The target is an endoribonuclease from Thermotogae.

Target sequence: MKKIHNPEGVPQPIGPYSISNIFENLIFLSGQLPVENGELIKGDIKKETELIIKNIKTILETAGSSLDCVLKTTVFLKNMDDFGDMNEIYGKYFKNNPPARSAIQVAKLPKDSDIEIELIAYKK

Starting antibody Fv, numbered sequentially along each chain: VH: EVQLVESGGGVVQPGGSLRLSCAASGFKLIDYVLSWIRQAPGKGLEWVSGIDDQDDTAYYRDSVKGRFTISRDNSRKTLYLQMNSLRAEDTAVYYCARITRSQTNGGLEIYWGQGTTVTVSS VL: DIVMTQTPLSLPVTPGEPASISCRSNQDLDTENGNTYFEWYLQKPGQSPRLLIYKVSNRDSGVPDRFSGSGAGTDFTLRISRVEAEDVGVYYCMQSHNILLTFGQGTKVDIK

This is the structural model for those sequences.
């Protein structure tokens, strides 16, 4: 049976989606946008990436997981020219035994964001 | 500094049209769910329409579907409600509302405008 | 479609005495993670609605502790332990599980 996991301390949904779902020991996260205090951060991909990963960390830790338990990430970029700067920050958080990853350039993201990251992790 | 100011209300005959505007200041429209909520004279609150904060998907109560259209212009910081084929039961004060769910406690936060009055009468 | 039914619709009260308002939903509002997005609002004459209670039982900041909310599933209650003259107005329940907000009909609370 799946469980909805919508922890406090991160952006909250109003629409037809959950922050995350847990099935057995697998955790599926909705795509995270770089939102701080209800406002989208744009124009600074390094700050945006770090904010997203901090939100991801909160979601995972409150679910009994951690960044080290991430199995797969998908990184959506508005502009692939941002890949290097995104990857610099991403690499600080995913350096040992890194998850599988896809990175793609997209036509448009929700809220007209520069970046979105979704992932799959497991519970410890 | 958050403000929502509605305009465009008035008196109109049944079958007529009005376009309501909601001028926003102090925040970016794209960051929030925006809604129109109305209150008929001496009656309760009624959600009319909303537009989500993800992809501008619009939602309507059944009684206004096909007659009302919600839209927003993020660059002009304005939310609109185009009301066509107006009926006497659409008579109400119409409030613009900014909606978000608190990250701290999960409570729904609604910031209300002052309202604009629509009267549909022959 | 979620329908919220308040009872009573009119509630005359005597200051200093308790008051209670019920709200019933036609659908179970509880979620598996324990978050039930159910609110109580007070609309005083000439004013916009003010949030009193969120997520069934949590008082909003600045709301007096004489207000309390309770309930689960389809049945929810707002209680005022000692009504004061300033508590007159129309009380609304609301659910906010998605963008389509649903209000109850309102309960008008007046001094006898």
């Amino acid at each position: 049976m799946k469980k909805i996991h919508n922890p406090e301390g991160v952006p909250q949904p109003i629409g037809p989606y959950s922050i995350s779902n847990i099935f057995e020991n697998l955790i599926f996260l909705s795509g995270q946008l770089p939102v701080e205090n209800g406002e989208l951060i744009k124009g600074d991909i390094k700050k945006e990436t770090e904010l997203i990963i901090k939100n991801i960390k909160t979601i995972l830790e409150t679910a009994g997981s951690s960044l080290d338990c991430v199995l797969k990430t998908t990184v959506f970029l508005k502009n692939m020219d941002d890949f290097g700067d995104m990857n610099e920050i991403y690499g600080k958080y995913f350096k040992n035994n890194p998850p599988a990853r896809s990175a793609i350039q997209v036509a448009k993201l929700p809220k007209d964001s520069d970046i979105e990251i979704e992932l799959i992790a497991y519970k410890k | 500094e958050v403000q929502l100011v509605e305009s465009g209300g008035g008196v109109v005959q049944p079958g007529g049209s009005l376009r309501l505007s909601c001028a926003a200041s102090g925040f970016k429209l794209i960051d929030y769910v925006l809604s129109w909520i109305r209150q008929a004279p001496g009656k309760g609150l009624e959600w009319v329409s909303g537009i989500d904060d993800q992809d501008d998907t619009a939602y309507y109560r059944d009684s206004v579907k096909g007659r009302f259209t919600i839209s927003r212009d993020n660059s002009r910081k304005t939310l609109y409600l185009q009301m066509n084929s107006l009926r006497a039961e659409d008579t109400a004060v119409y409030y613009c509302a900014r909606i978000t769910r608190s990250q701290t406690n999960g409570g729904l936060e609604i910031y209300w405008g002052q309202g604009t009055t629509v009267t549909v009468s022959s | 479609d979620i329908v919220m039914t308040q009872t009573p619709l009119s509630l005359p009260v005597t200051p200093g005495e308790p008051a209670s308002i019920s709200c019933r939903s036609n659908q179970d509002l509880d979620t598996e993670n324990g978050n039930t997005y159910f609110e109580w609002y007070l609309q005083k004459p000439g004013q916009s609605p003010r949030l009193l209670i969120y997520k069934v039982s949590n008082r909003d900041s600045g709301v007096p502790d004489r207000f309390s909310g309770s309930g689960a599933g389809t049945d929810f209650t707002l209680r005022i332990s000692r009504v004061e003259a300033e508590d007159v107005g129309v009380y609304y329940c609301m659910q906010s599980h998605n963008i389509l907000l649903t209000f109850g009909q309102g309960t008008k609370v007046d001094i006898k």

All structures, and every gain or loss of binding, are computational predictions unconfirmed by measurement.

In the first step, the binder with leucine in place of heavy Ile30 is predicted to roughly match the starting design, which remains the running best. Both side chains rest against target Lys111 from CDR-H1, and the leucine adds a backbone hydrogen bond to it. The two isomers probably offer much the same hydrophobic surface.

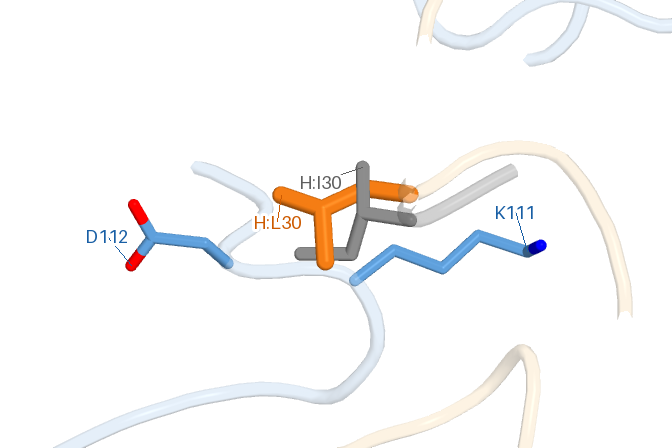
Leucine in place of heavy Ile30 beside target Lys111 and Asp112, with the old side chain gray, the new one orange and target residues blue. These views use one predicted model apiece and draw its polar contacts as dashes; the text follows the consensus of the predictions, so the two can differ.

Arginine in place of heavy Gly106, with glycine in place of light Asn98, strengthens predicted binding, and both are carried forward. Gly106 in CDR-H3 has no lasting contact, whereas the arginine lies along target Asn6, Glu8 and Gln12, hydrogen bonding to the Asn6 backbone and to Gln12. Light position 98 only grazes target Ile14, before and after. Elsewhere, light Glu32 gains a hydrogen bond to target Asn6, and light Ile99 meets target Ile14. A long, cationic hydrogen-bond donor plausibly suits this polar, acidic loop, although neither change is tested alone.

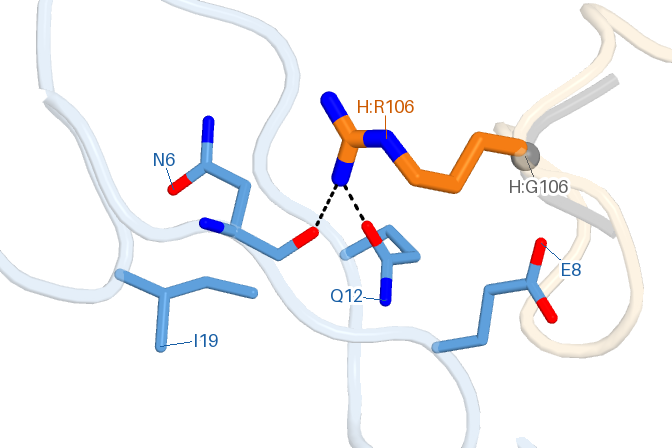
Arginine in place of heavy Gly106, with target Asn6, Glu8, Gln12 and Ile19.

A variant with serine in place of heavy Asp31, asparagine in place of heavy Arg101 and isoleucine in place of heavy Leu108 is set against the running best, and its computed binding is far inferior. It has no reliable pose and is dropped. In the running best, Asp31 hydrogen bonds to the backbone of target Leu40, Arg101 lies against target Gln12 and Ile14, and Leu108 merely brushes Ile14. Shorter side chains at 31 and 101 may fall short of these partners.

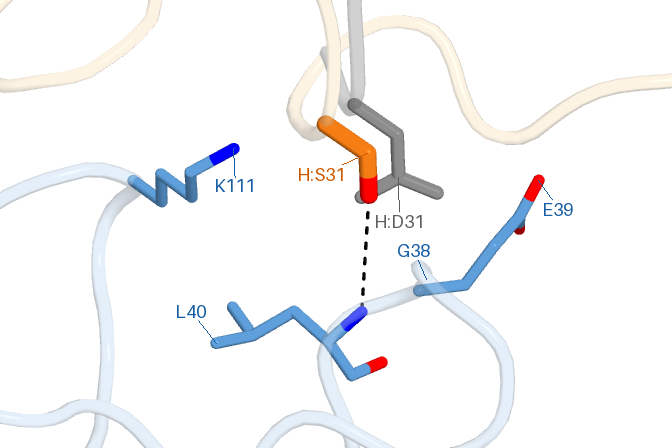
Serine in place of heavy Asp31, with target Gly38, Glu39, Leu40 and Lys111.

Once proline is put in place of both heavy Val33 and heavy Arg101, the predicted interaction is severely undermined, and the pair is discarded. Both original residues cover target Ile14, and the variant cannot be placed with confidence. Proline restricts the backbone and removes its amide hydrogen, so either loop could be distorted.

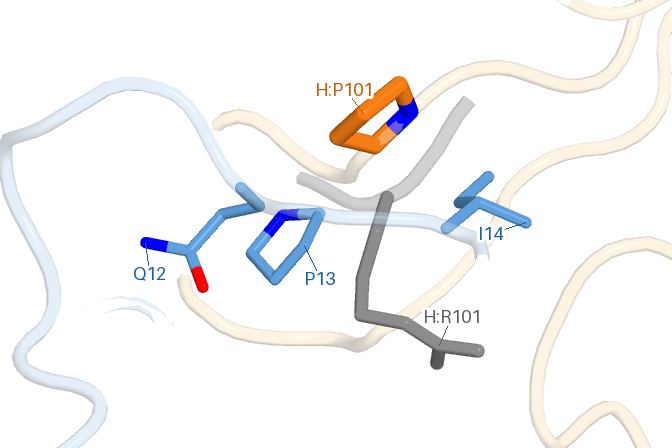
Proline in place of heavy Arg101, overlaid on the earlier pose, with target Gln12, Pro13 and Ile14.

The variant with glutamine in place of heavy Thr100, leucine in place of light Lys55 and valine in place of light Ile99 looks, in the model, like a better binder, and becomes the running best. Thr100 only skims target Ile14, while the longer glutamine hydrogen bonds to the backbone of target Gly38. Light position 55 has no steady partner either way, and Val99 largely withdraws from target Ile14. Light Asn33 now meets target Lys3, while target Asn6 loses its packing with heavy Arg106 and its bond to light Glu32. The glutamine's reach is a plausible source of the gain, but it is not isolated.

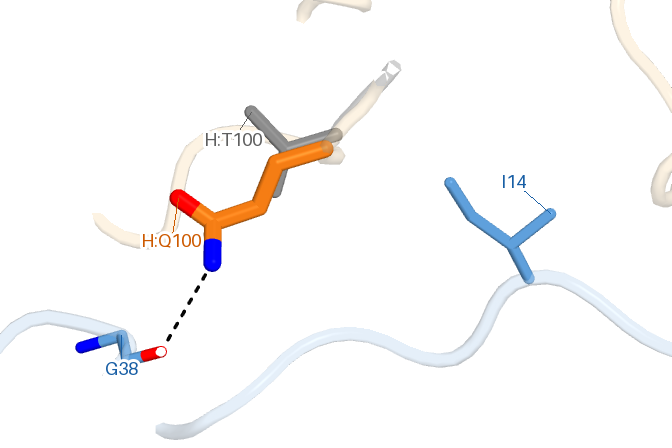
Glutamine in place of heavy Thr100, with target Ile14 and Gly38.

The binder with threonine in place of both heavy Asp31 and heavy Val33, and arginine in place of heavy Gln54, is predicted to underperform the running best badly, and is not kept. Thr31 removes a like-charge approach to target Glu39 but forfeits the hydrogen bond to target Leu40. Thr33 still touches target Ile14, now bringing a hydroxyl near that hydrophobic residue, and heavy Arg101 loses its contact there. Arg54 in CDR-H2 trades a hydrogen bond to target Tyr17 and packing on Pro110 for packing on Tyr17, a bond to the Gly31 backbone and a salt bridge with Glu116. These additions apparently cannot offset the losses.

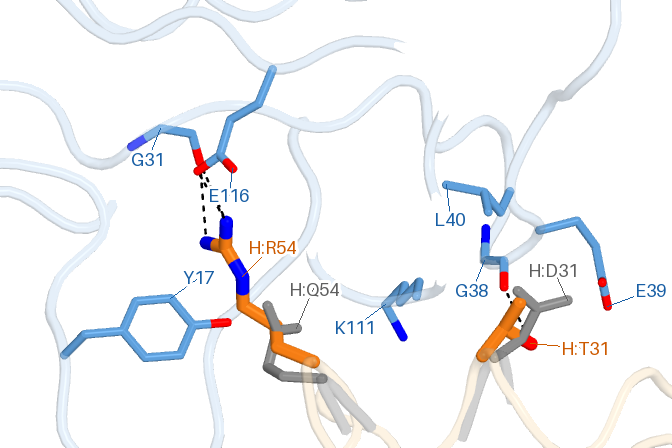
Arginine in place of heavy Gln54 and threonine in place of heavy Asp31, with target residues including Tyr17, Glu39, Leu40, Lys111 and Glu116.

Arginine in place of heavy Gly107 improves computed binding and is retained. Neither residue holds a steady contact with the target, so contacts do not explain the gain. Replacing a flexible glycine might steady CDR-H3, but this is conjecture.

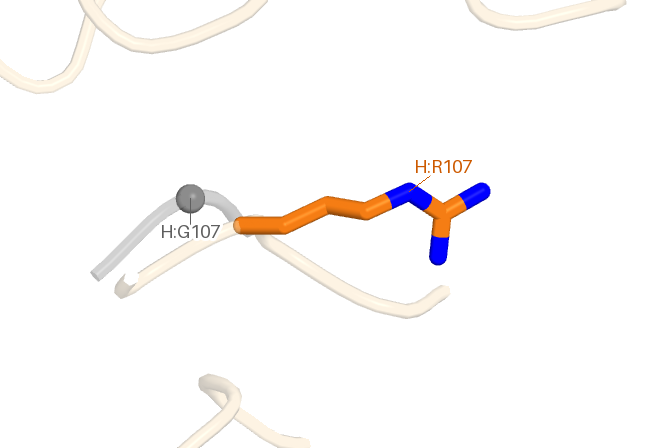
Arginine in place of heavy Gly107, with no target residue near enough to be drawn.

With lysine in place of both heavy Gln103 and heavy Arg106, and tyrosine in place of light Asn33, modelled binding proves far inferior to that of the running best, which stands. No dependable pose emerges. Gln103 ordinarily lies over target Val10 and Pro11 and bonds to the Gly9 and Gly38 backbones. Arg106 by now forms a salt bridge with target Glu8, and light Asn33 touches target Lys3. Lysine keeps arginine's charge but lacks its flat, multiply donating guanidinium group, which may matter here, though the other changes could equally be responsible.

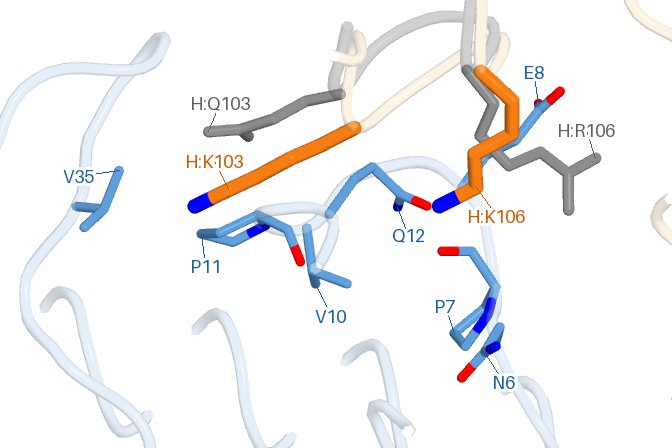
Lysine in place of heavy Gln103 and Arg106, overlaid on the earlier pose, with target residues including Asn6, Glu8, Val10, Pro11 and Gln12.

Once asparagine is put in place of heavy Asp31, leucine in place of heavy Gln54 and alanine in place of heavy Arg101, the predicted interaction deteriorates sharply, and the variant is set aside. Its placement is uncertain. The original residues engage target Glu39 and Leu40, Pro110 and Lys111, and Gln12 and Ile14, respectively. Asparagine preserves aspartate's shape, but alanine removes most of the arginine's packing surface, which is one possible cause.

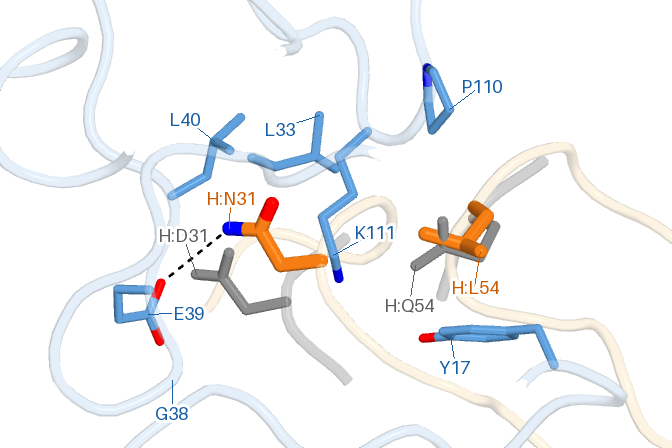
Leucine in place of heavy Gln54 and asparagine in place of heavy Asp31, with target residues including Glu39, Leu40, Pro110 and Lys111.

The variant with tyrosine in place of both heavy Gln54 and heavy Arg106, and serine in place of light Tyr37, is modelled as a much worse binder and goes no further. Tyr54 keeps the contacts with target Pro110 and Lys111, while Ser37 gives up a faint touch on target Gln12. Tyr106 lies along the target loop and bonds to the Asn6 and Glu8 backbones, but cannot form the salt bridge. Heavy Gln100 and Gln103 both release target Gly38, and heavy Leu108 replaces Arg101 against target Ile14, suggesting a less favorable seating of CDR-H3.

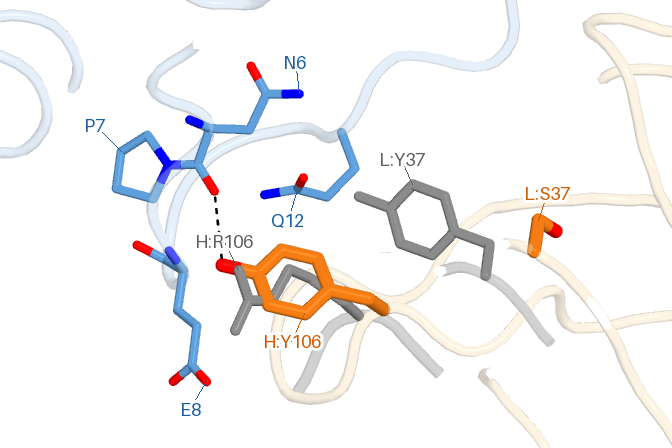
Tyrosine in place of heavy Arg106 and serine in place of light Tyr37, with target Asn6, Pro7, Glu8 and Gln12.

The binder with histidine in place of both heavy Asp31 and heavy Arg106 is expected to fall far behind the running best, and is dropped. No convincing complex is obtained. A mostly neutral ring probably substitutes poorly for either the aspartate's bond to target Leu40 or the arginine's salt bridge with target Glu8.

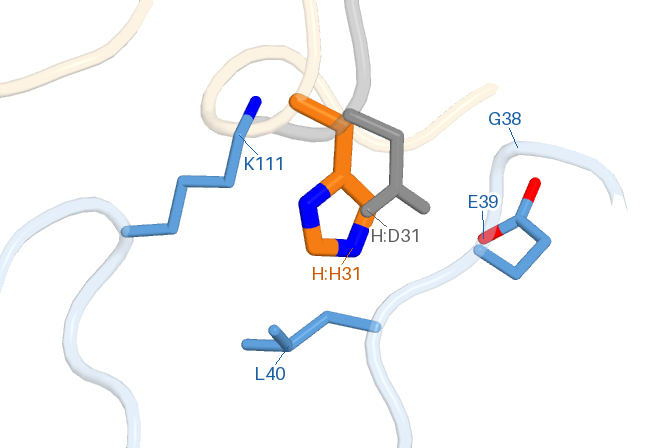
Histidine in place of heavy Asp31, with target Gly38, Glu39, Leu40 and Lys111.

Tryptophan in place of heavy Asp53, with tyrosine in place of light Gly98, greatly weakens predicted binding, and neither is kept. The pose becomes unreliable. Asp53 supplies a salt bridge to target Lys111, which tryptophan cannot, and Gly98 sits at the edge of target Ile14 and Gly15, where a large ring may not fit.

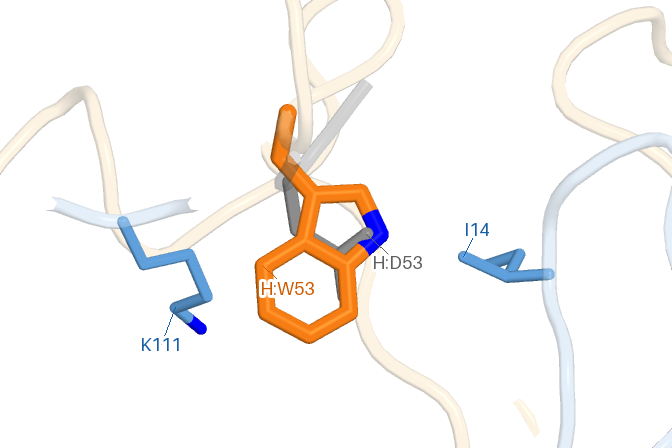
Tryptophan in place of heavy Asp53, with target Ile14 and Lys111.

Set against the running best, the variant with leucine in place of both heavy Arg101 and heavy Arg106 shows far inferior computed binding and is rejected. It finds no trustworthy orientation. The two arginines both touch target Gln12, with one extending to Ile14 and the other to Asn6 and Glu8. Leucine offers hydrophobic surface but lacks the reach and polar tip that this stretch seems to favor.

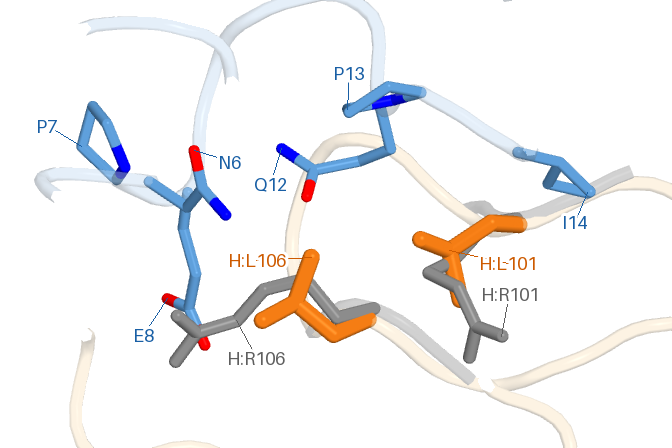
Leucine in place of heavy Arg106 and Arg101, overlaid on the earlier pose, with target residues including Asn6, Glu8, Gln12 and Ile14.

Once glutamate is put in place of heavy Gln54, glutamine in place of light Tyr37 and leucine in place of light His97, the modelled interaction is heavily undermined, and the running best stands. Glu54 keeps its contacts with target Pro110 and Lys111 and adds packing and a hydrogen bond with Tyr17, while heavy Arg106 gains a bond to target Gln12. Light position 37 shifts its faint contact from target Gln12 to Asn6, and position 97 loses one with Gly15. Heavy Ile30, however, lets go of target Lys111, and heavy Gln100 loses its bond to target Gly38. These losses may outweigh the additions.

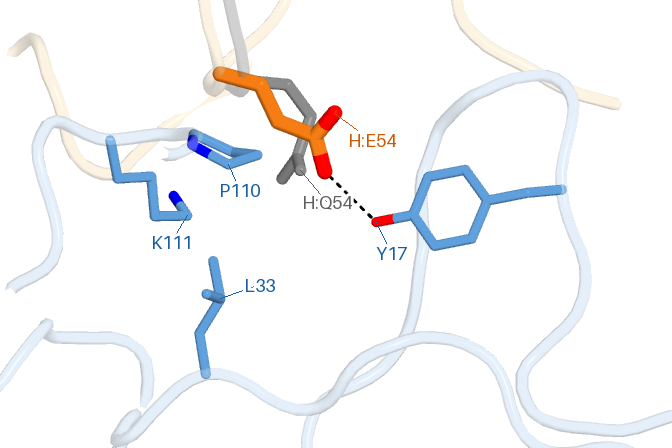
Glutamate in place of heavy Gln54, with target Tyr17, Leu33, Pro110 and Lys111.

The variant with tyrosine in place of heavy Asp53, threonine in place of heavy Gln100 and histidine in place of heavy Gln103 looks, by computation, like a far poorer binder and is discarded. Its position on the target is unresolved. The changes remove the charged partner of target Lys111 and both glutamines that bond to target Gly38. Threonine at 100 supports a pose in earlier designs, so the other changes, or the combination, are the likelier cause.

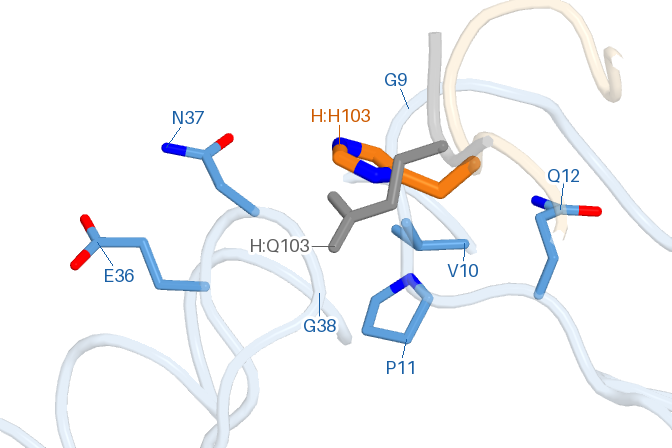
Histidine in place of heavy Gln103, overlaid on the earlier pose, with target residues including Gly9, Val10, Pro11 and Gly38.

The binder with proline in place of heavy Arg106 is predicted to underperform the running best by a wide margin, and is not kept. This change alone leaves no credible pose. Proline can neither pair with target Glu8 nor donate a hydrogen bond to target Asn6. Since the starting design is placed on the target with glycine here, a strained backbone probably adds to the damage.

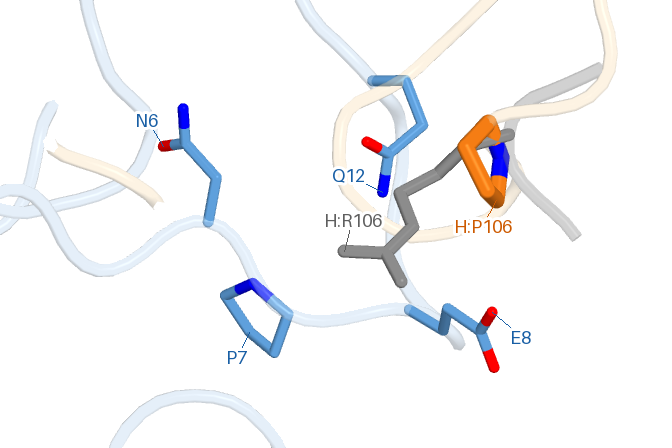
Proline in place of heavy Arg106, overlaid on the earlier pose, with target Asn6, Pro7, Glu8 and Gln12.

The best design overall comes from the seventh step and carries heavy Gln100, Arg106 and Arg107 with light Leu55, Gly98 and Val99. Its interface is modelled with confidence, and its predicted binding far exceeds that of the starting design.

Final sequence: VH: EVQLVESGGGVVQPGGSLRLSCAASGFKLIDYVLSWIRQAPGKGLEWVSGIDDQDDTAYYRDSVKGRFTISRDNSRKTLYLQMNSLRAEDTAVYYCARIQRSQTNRRLEIYWGQGTTVTVSS VL: DIVMTQTPLSLPVTPGEPASISCRSNQDLDTENGNTYFEWYLQKPGQSPRLLIYLVSNRDSGVPDRFSGSGAGTDFTLRISRVEAEDVGVYYCMQSHGVLLTFGQGTKVDIK

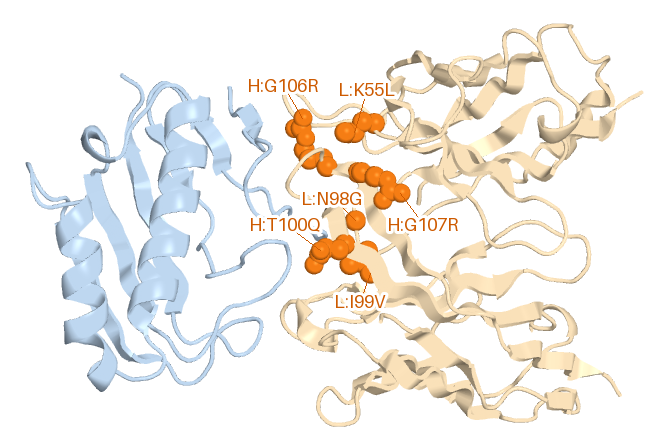
The final complex, with the target pale blue, the binder pale orange and side chains that differ from the start as orange spheres.

The predictions favor an interface carried mainly by the heavy chain. In CDR-H3, they favor arginine at 106 for target Asn6, Glu8 and Gln12, a long side chain such as arginine at 101 across target Gln12 and Ile14, and glutamines at 100 and 103 reaching the target Gly38 backbone. Arginine at 107 helps without steady contact. Target Lys111 is best served by an acidic residue at heavy 53, an aliphatic one at 30 and the backbone of Gln54. Heavy Asp31 bonds to target Leu40, hydrophobic heavy Val33 covers target Ile14, and light Asn33 touches target Lys3.

The predictions disfavor proline at heavy 106 and, less certainly because those changes come in groups, other replacements of heavy Arg101 or Arg106, changes to heavy Asp31, and aromatic rings at heavy 53. They also argue against accepting new contacts at heavy 54 when the variant gives up established bonds to target Gly38, Leu40 or Lys111.